# Reading a minibinder's interface with toxin HigB-1

An arginine projects from a helix of the bacterial toxin HigB-1, in the middle of a site with hydrophobic residues to one side and more arginines to the other. This toxin is the target of a 93-residue minibinder. All structures and binding outcomes here are computed, and none is measured.

Target sequence: MIQSFADKDSRAFFEGKRVRRLERVAGPLVRKLTQLDEADELRDLASVPGNRLERLHTGEYSIRVNQQMRIVFRWTDEGPSHVKVEDYH

Starting binder: QKLKYGLLTFEDGKPKLHLLEKDEVEKYRKIEAKVATPILLVIAPDGKLYYLEPDSKPDELQEDEDPIDAAAAVALVRDSARAWARYLARRAQ

Co-folded model of the target and the binder:
């Protein structure tokens, strides 16, 4: 279960509000945020096609939304925390 | 090598696979980006299935992508349809 978000846009989108920069990827984003919210362990995310689960040098994890966007999060004993949807370049 | 393409839907509680011509893929790209289903697949010449990532080129095989099996594809589309329905319910509040 997602414990917290790192930014207001990611939280608002997950709560069902319109977020302009995220609307064009709403389909895959809903899929992947739901997978994150329902995951009991990191292995649950790694087994999903297209997620490309990675551990970043910061100790955070990422799953891919598309070629330009990812979801970054911390993994805690209570679940994912500090969830944010971001572009990566 | 000649790639084929599929559109996986979840309708009436059942998965359906519809084969696509390459030129139909871009039409369904726009739909896939806006809703959680349907799911686009690449079918390699050896019959292996791959997820066609959003905004990726349909004629490029992703070299580091693992193939998916039919059960994983069905679970993905079923769970995606459920997730989308719940999202729409939240959005309507």

That central arginine is target R31. Each round mutates the current lead, initially the starting binder, and mutations carry forward only if predicted binding improves.

## Round 1: A33V/L76I

Is binding gained or reduced with A33V/L76I?

Prediction: Reduced. Binder A33 makes backbone hydrogen bonds with target A26 and G27, whereas valine only grazes target E23 and R24. Binder I76 settles against target P49. The lost bonds are a plausible cause, but neither mutation is tested alone.

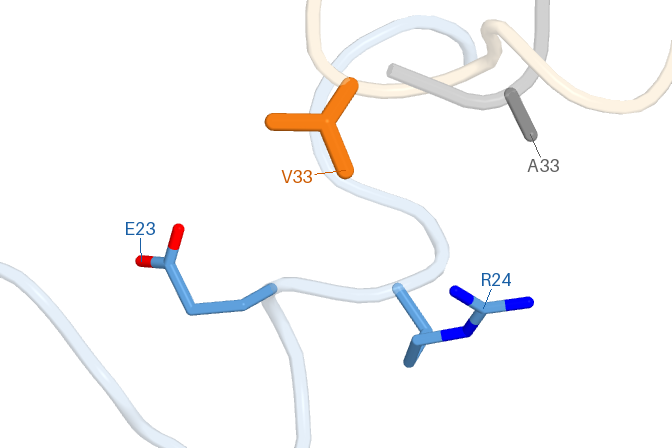
A33V near target E23 and R24, with the old side chain gray, the new one orange and target residues blue. Throughout, dashed lines are the polar contacts of just the one model drawn; some don't hold up in repeat predictions, and the text doesn't count them.

## Round 2: E65D/S80G

Is E65D/S80G worth synthesizing if the goal is tighter binding?

Prediction: Probably not; binding looks unchanged. The shorter aspartate keeps the salt bridge to target R52. Glycine gives up most of serine's contact with target R31, at no evident net cost.

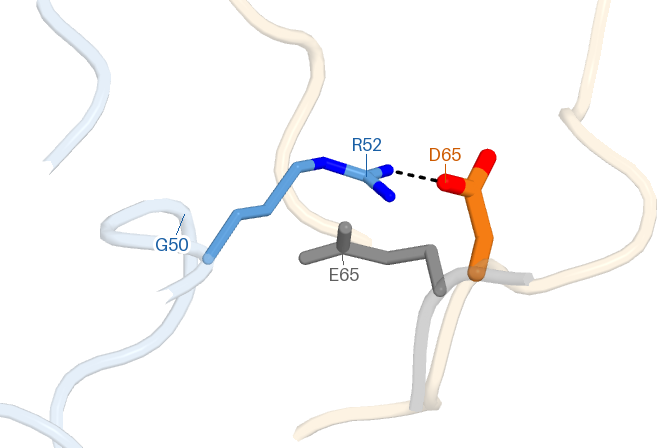
E65D beside target G50 and R52.

## Round 3: E53H

What is the expected affinity change for E53H?

Prediction: A decrease. Binder E53 forms salt bridges with target R52 and R64, while histidine merely brushes target V65 and N66. Binder E65 also loses its bridge to target R52. A mostly neutral ring seems a poor substitute for an acid among these arginines.

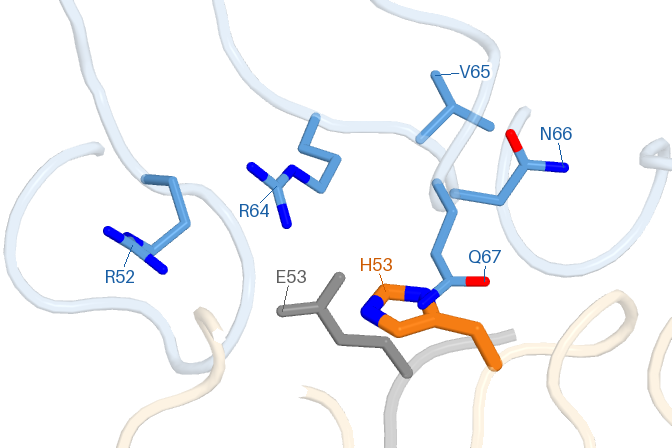
E53H with target R52, R64, V65 and N66.

## Round 4: E53L/D55S

Would E53L/D55S be considered an affinity-maturing change?

Prediction: No, it erodes affinity. Leucine cannot form the salt bridges to target R52 and R64. Serine loses aspartate's hydrogen bond to the target Q67 backbone and scarcely reaches target N66. Removing either acid could contribute.

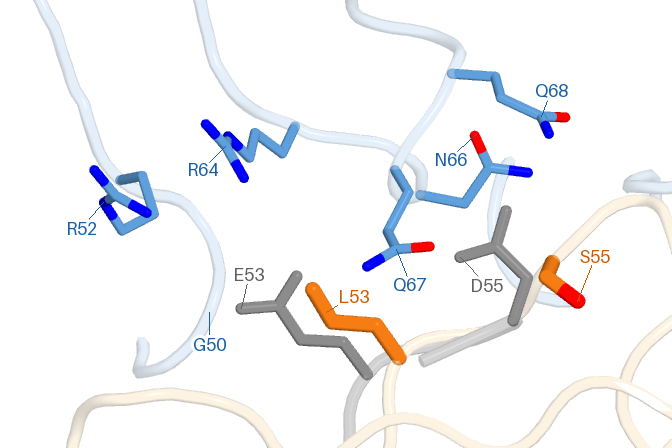
E53L/D55S with target G50, R52, R64, N66 and Q67.

## Round 5: K22P/P67E

Does K22P/P67E strengthen or weaken binding?

Prediction: It strengthens it. Binder position 22 has no lasting target contact before or after, and the new E67 only skims target P49. Binder D66 gains a salt bridge to target R52 as binder E53 loses its own, and binder D55 releases target Q67. A rearranged, more acidic loop may suit this basic surface, though neither mutation can take sole credit. Both enter the current lead.

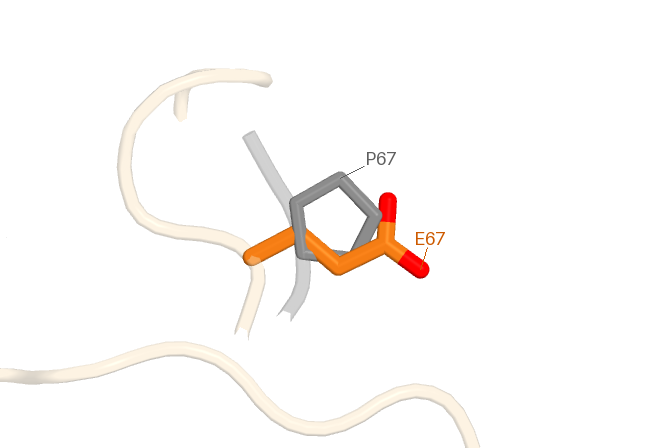
P67E, with no target residue close enough to draw.

## Round 6: R91E

Is R91E worth making for tighter binding?

Prediction: No, it probably binds worse. Binder R91 lies near the like charge of target R18, but it also rests on target G16 and pairs with target E23. Glutamate trades these contacts for a salt bridge to R18, apparently a poor exchange.

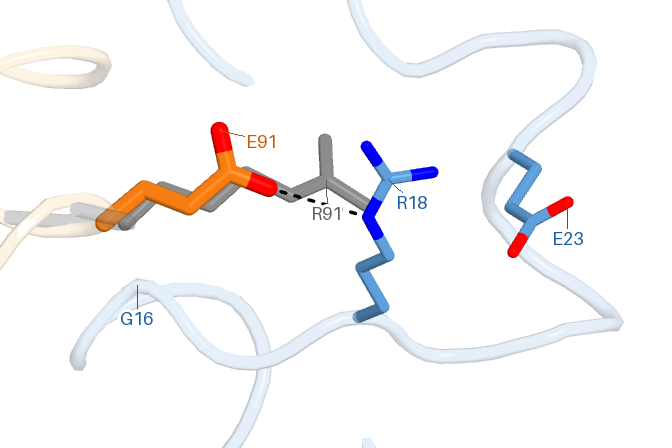
R91E among target G16, R18 and E23.

## Round 7: P38F

How is affinity expected to change with P38F?

Prediction: It increases. Proline has no consistent target contact, and phenylalanine only just reaches target R31. Elsewhere, binder P54 and D55 gain backbone hydrogen bonds to target R64 and Q67 respectively, while binder A36 loses one to R31. The benefit may therefore be indirect, through how the binder sits. P38F joins the current lead.

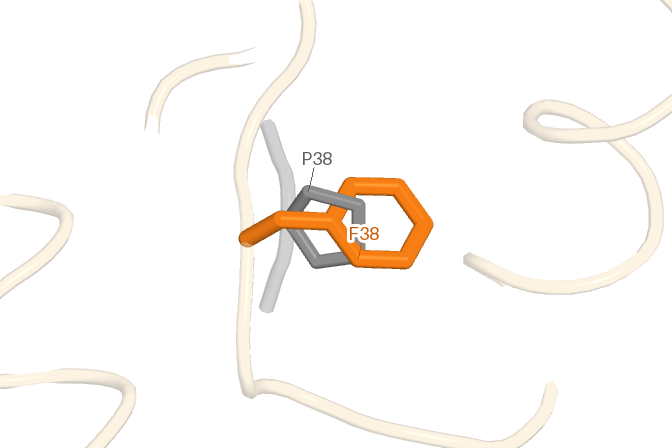
P38F, with no target residue near enough to show.

## Round 8: E32P/Y87F

Would E32P/Y87F count as affinity maturation?

Prediction: No, affinity falls. Phenylalanine retains tyrosine's packing against target F13, G16 and V30, while proline drops glutamate's faint contacts with target G27 and P28. Backbone hydrogen bonds to target R64 and G50 also disappear. Proline may strain the binder's first helix, but the missing hydroxyl could matter too.

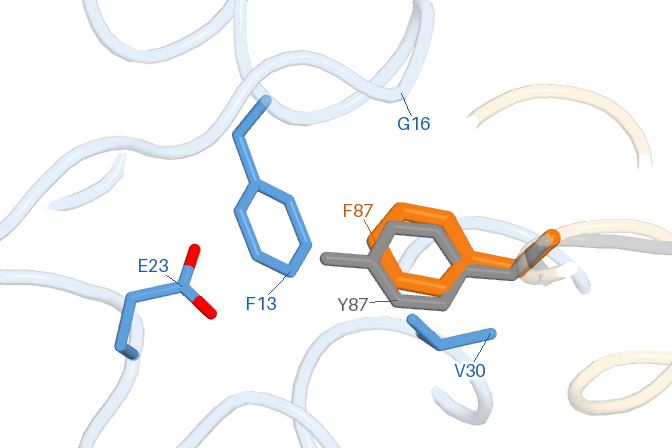
Y87F with target F13, G16, E23 and V30.

## Round 9: A36R/R90E

Is binding gained or reduced with A36R/R90E?

Prediction: Greatly reduced. In the current lead, A36 lies against target G27, and R90 hydrogen-bonds to the target F14 backbone and leans on target E15. The variant cannot be placed reliably on the target, so crowding at the alanine site and harm from the charge reversal remain guesses.

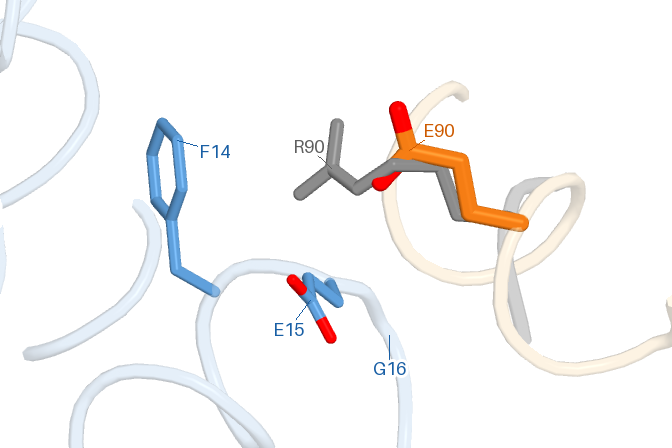
R90E near target F14, E15 and G16.

## Round 10: P54Q/D66A

Does P54Q/D66A merit synthesis as a tighter binder?

Prediction: Probably not; binding looks much the same. Glutamine preserves proline's contact with target P28 and its backbone bond to target R64, and adds packing against target N66. Alanine forfeits a salt bridge to target R52. The effects may be small or may cancel.

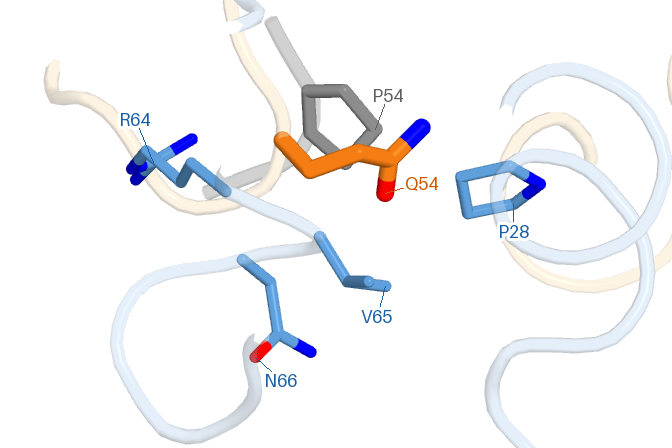
P54Q with target P28, R64, V65 and N66.

## Round 11: I39M/E53I

What affinity change is expected for I39M/E53I?

Prediction: A decrease. Methionine loses a light contact with target R31. Binder I53 fits against target G50, R52, R64 and N66, but lacks the salt bridges that glutamate now makes with target K32 and R64. Packing seems not to replace charge here, although I39M may share the blame.

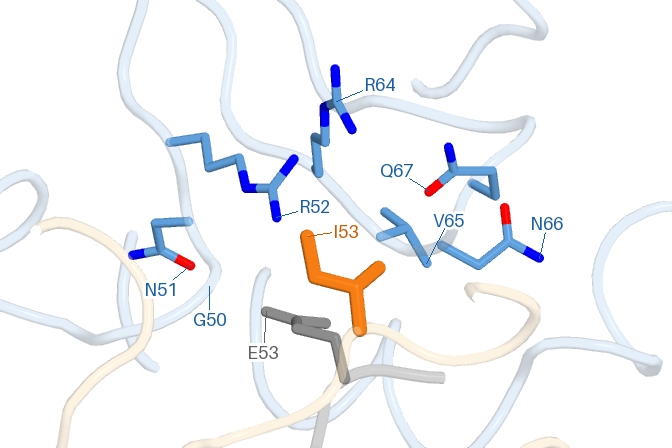
E53I among target G50, R52, R64 and N66.

## Round 12: E65W

Is E65W an affinity-maturing mutation?

Prediction: No, affinity stays flat. Tryptophan loses glutamate's salt bridge to target R52 and its backbone bond with target G50. Binder E53 and D64 pick up interactions with R52, which suggests that nearby residues compensate.

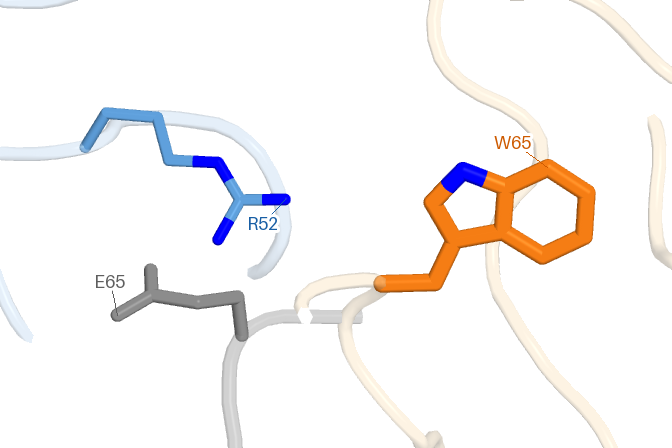
E65W beside target R52.

## Round 13: R91Y

Does binding rise or fall with R91Y?

Prediction: It falls sharply. Tyrosine lies against target K17 and R18, abandoning target G16 and the salt bridge to target E23. R91E loses the same contacts, which suggests they matter, though that does not explain the larger drop here.

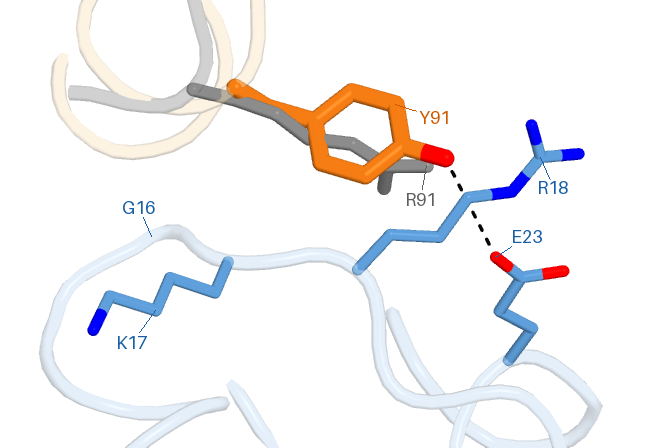
R91Y with target G16, K17, R18 and E23.

## Round 14: L76Q

Is L76Q worth synthesizing for tighter binding?

Prediction: No, it probably binds more weakly. Both side chains only graze target R31, Q35 and V48, with glutamine also brushing target P49, so direct contacts explain little. A polar group may unsettle packing around the binder's second helix.

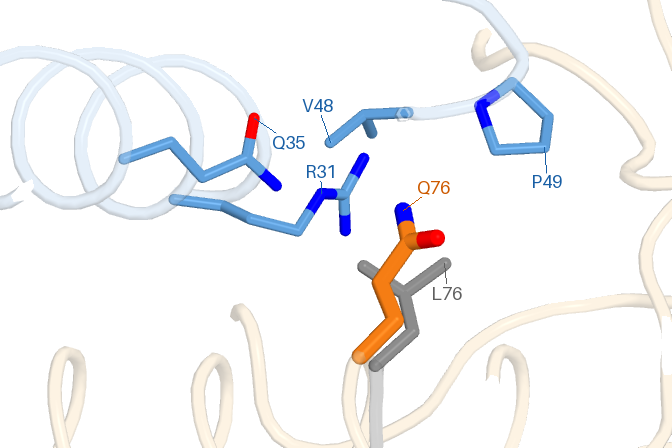
L76Q near target R31, Q35, V48 and P49.

## Round 15: A33R

What is the expected effect of A33R on affinity?

Prediction: None to speak of. Arginine keeps alanine's hydrogen bonds with target A26 and G27. These use only backbone atoms, which probably explains the tolerance. The valine of round 1 branches closer to the backbone and may disturb them more.

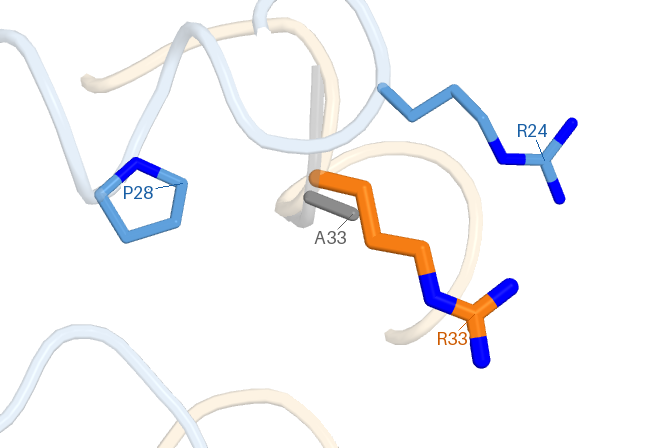
A33R near target R24 and P28.

## Round 16: Y87N

Would Y87N mature affinity?

Prediction: No, it erodes it. Tyrosine spans target F13, G16 and V30, whereas asparagine reaches only V30. A small polar side chain probably covers too little of this largely hydrophobic patch.

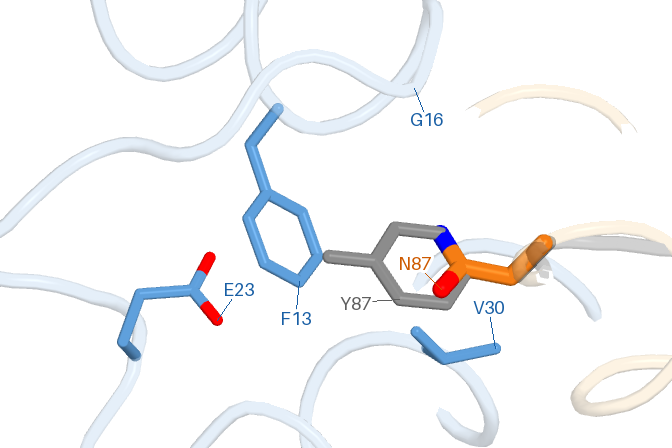
Y87N with target F13, G16, E23 and V30.

## Round 17: Y51L/A83M

Is binding gained or reduced with Y51L/A83M?

Prediction: Reduced. Leucine still meets target P49 but cannot supply tyrosine's hydrogen bond to target R31. Methionine keeps alanine's contact with target T34 and extends to R31. The lost bond or the added bulk could be responsible.

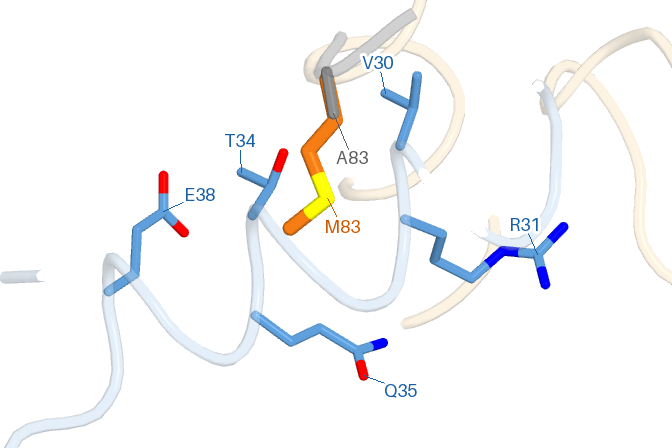
A83M with target V30, R31, T34, Q35 and E38.

## Round 18: A36Q/I39V

Is A36Q/I39V worth making if tighter binding is the aim?

Prediction: No, it probably binds far worse. Where alanine touches target G27, glutamine also reaches target P28 and R31, and binder A33 loses its backbone bond with target A26. Valine gives up a marginal contact with R31. Bulk at binder position 36 may disrupt a close fit, consistent with round 9, but neither round isolates it.

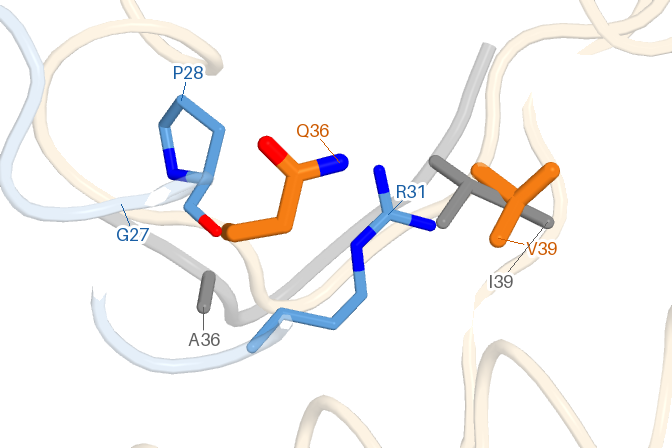
A36Q/I39V with target G27, P28 and R31.

## Round 19: D55E/R91L

What is the expected affinity change for D55E/R91L?

Prediction: A decrease. Glutamate keeps aspartate's hydrogen bond to target N66 but loses target Q67. Leucine rests on target K17 and R18 without arginine's bridge to target E23, and binder R86 loses its bridge to target E38. This fits the other R91 replacements, although D55E may contribute.

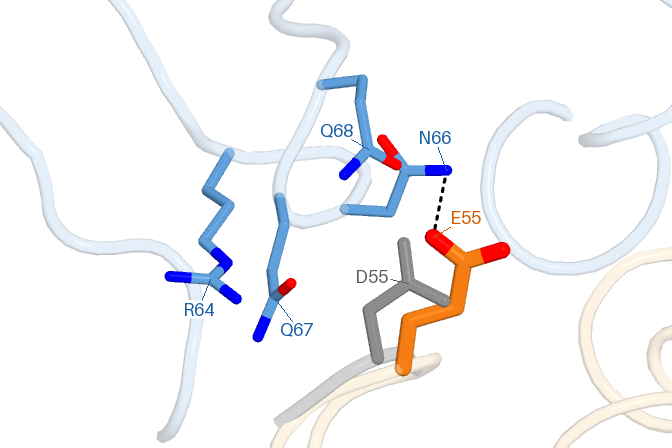
D55E near target R64, N66, Q67 and Q68.

## The resulting design

The best design is the lead from round 7, K22P/P38F/P67E. It is predicted to bind far better than the starting binder, and its interface is modelled with confidence.

Final binder: QKLKYGLLTFEDGKPKLHLLEPDEVEKYRKIEAKVATFILLVIAPDGKLYYLEPDSKPDELQEDEDEIDAAAAVALVRDSARAWARYLARRAQ

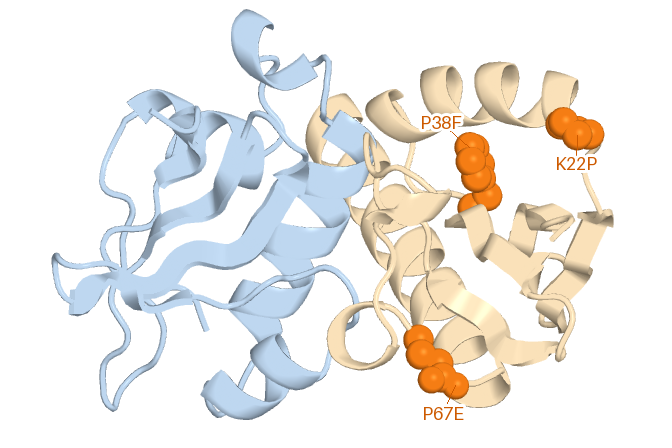
The final complex, with the target pale blue, the binder pale orange and the K22P/P38F/P67E side chains as orange spheres.

## What this target wants

The predictions favor an acidic loop facing the target's basic patch. Binder position 53 prefers glutamate, paired with target K32 and R64, while the acids around target R52 are more replaceable. On the binder's second helix, they favor tyrosine at 87 over target F13 and V30, arginine at 91 reaching target E23, and leucine at 76.

Along the target helix, the favored designs keep backbone bonds from binder position 33 to target A26 and G27. Paired mutations suggest, less firmly, a small residue at binder position 36 and a tyrosine at 51 to hydrogen-bond with target R31.

The predictions discourage removing the binder's charge at 53, replacing its arginine at 91, putting polar amides at 76 or 87 and, probably, adding bulk at 36. The predicted gains come from positions with little direct target contact, so such positions are worth exploring while the main contacts stay in place.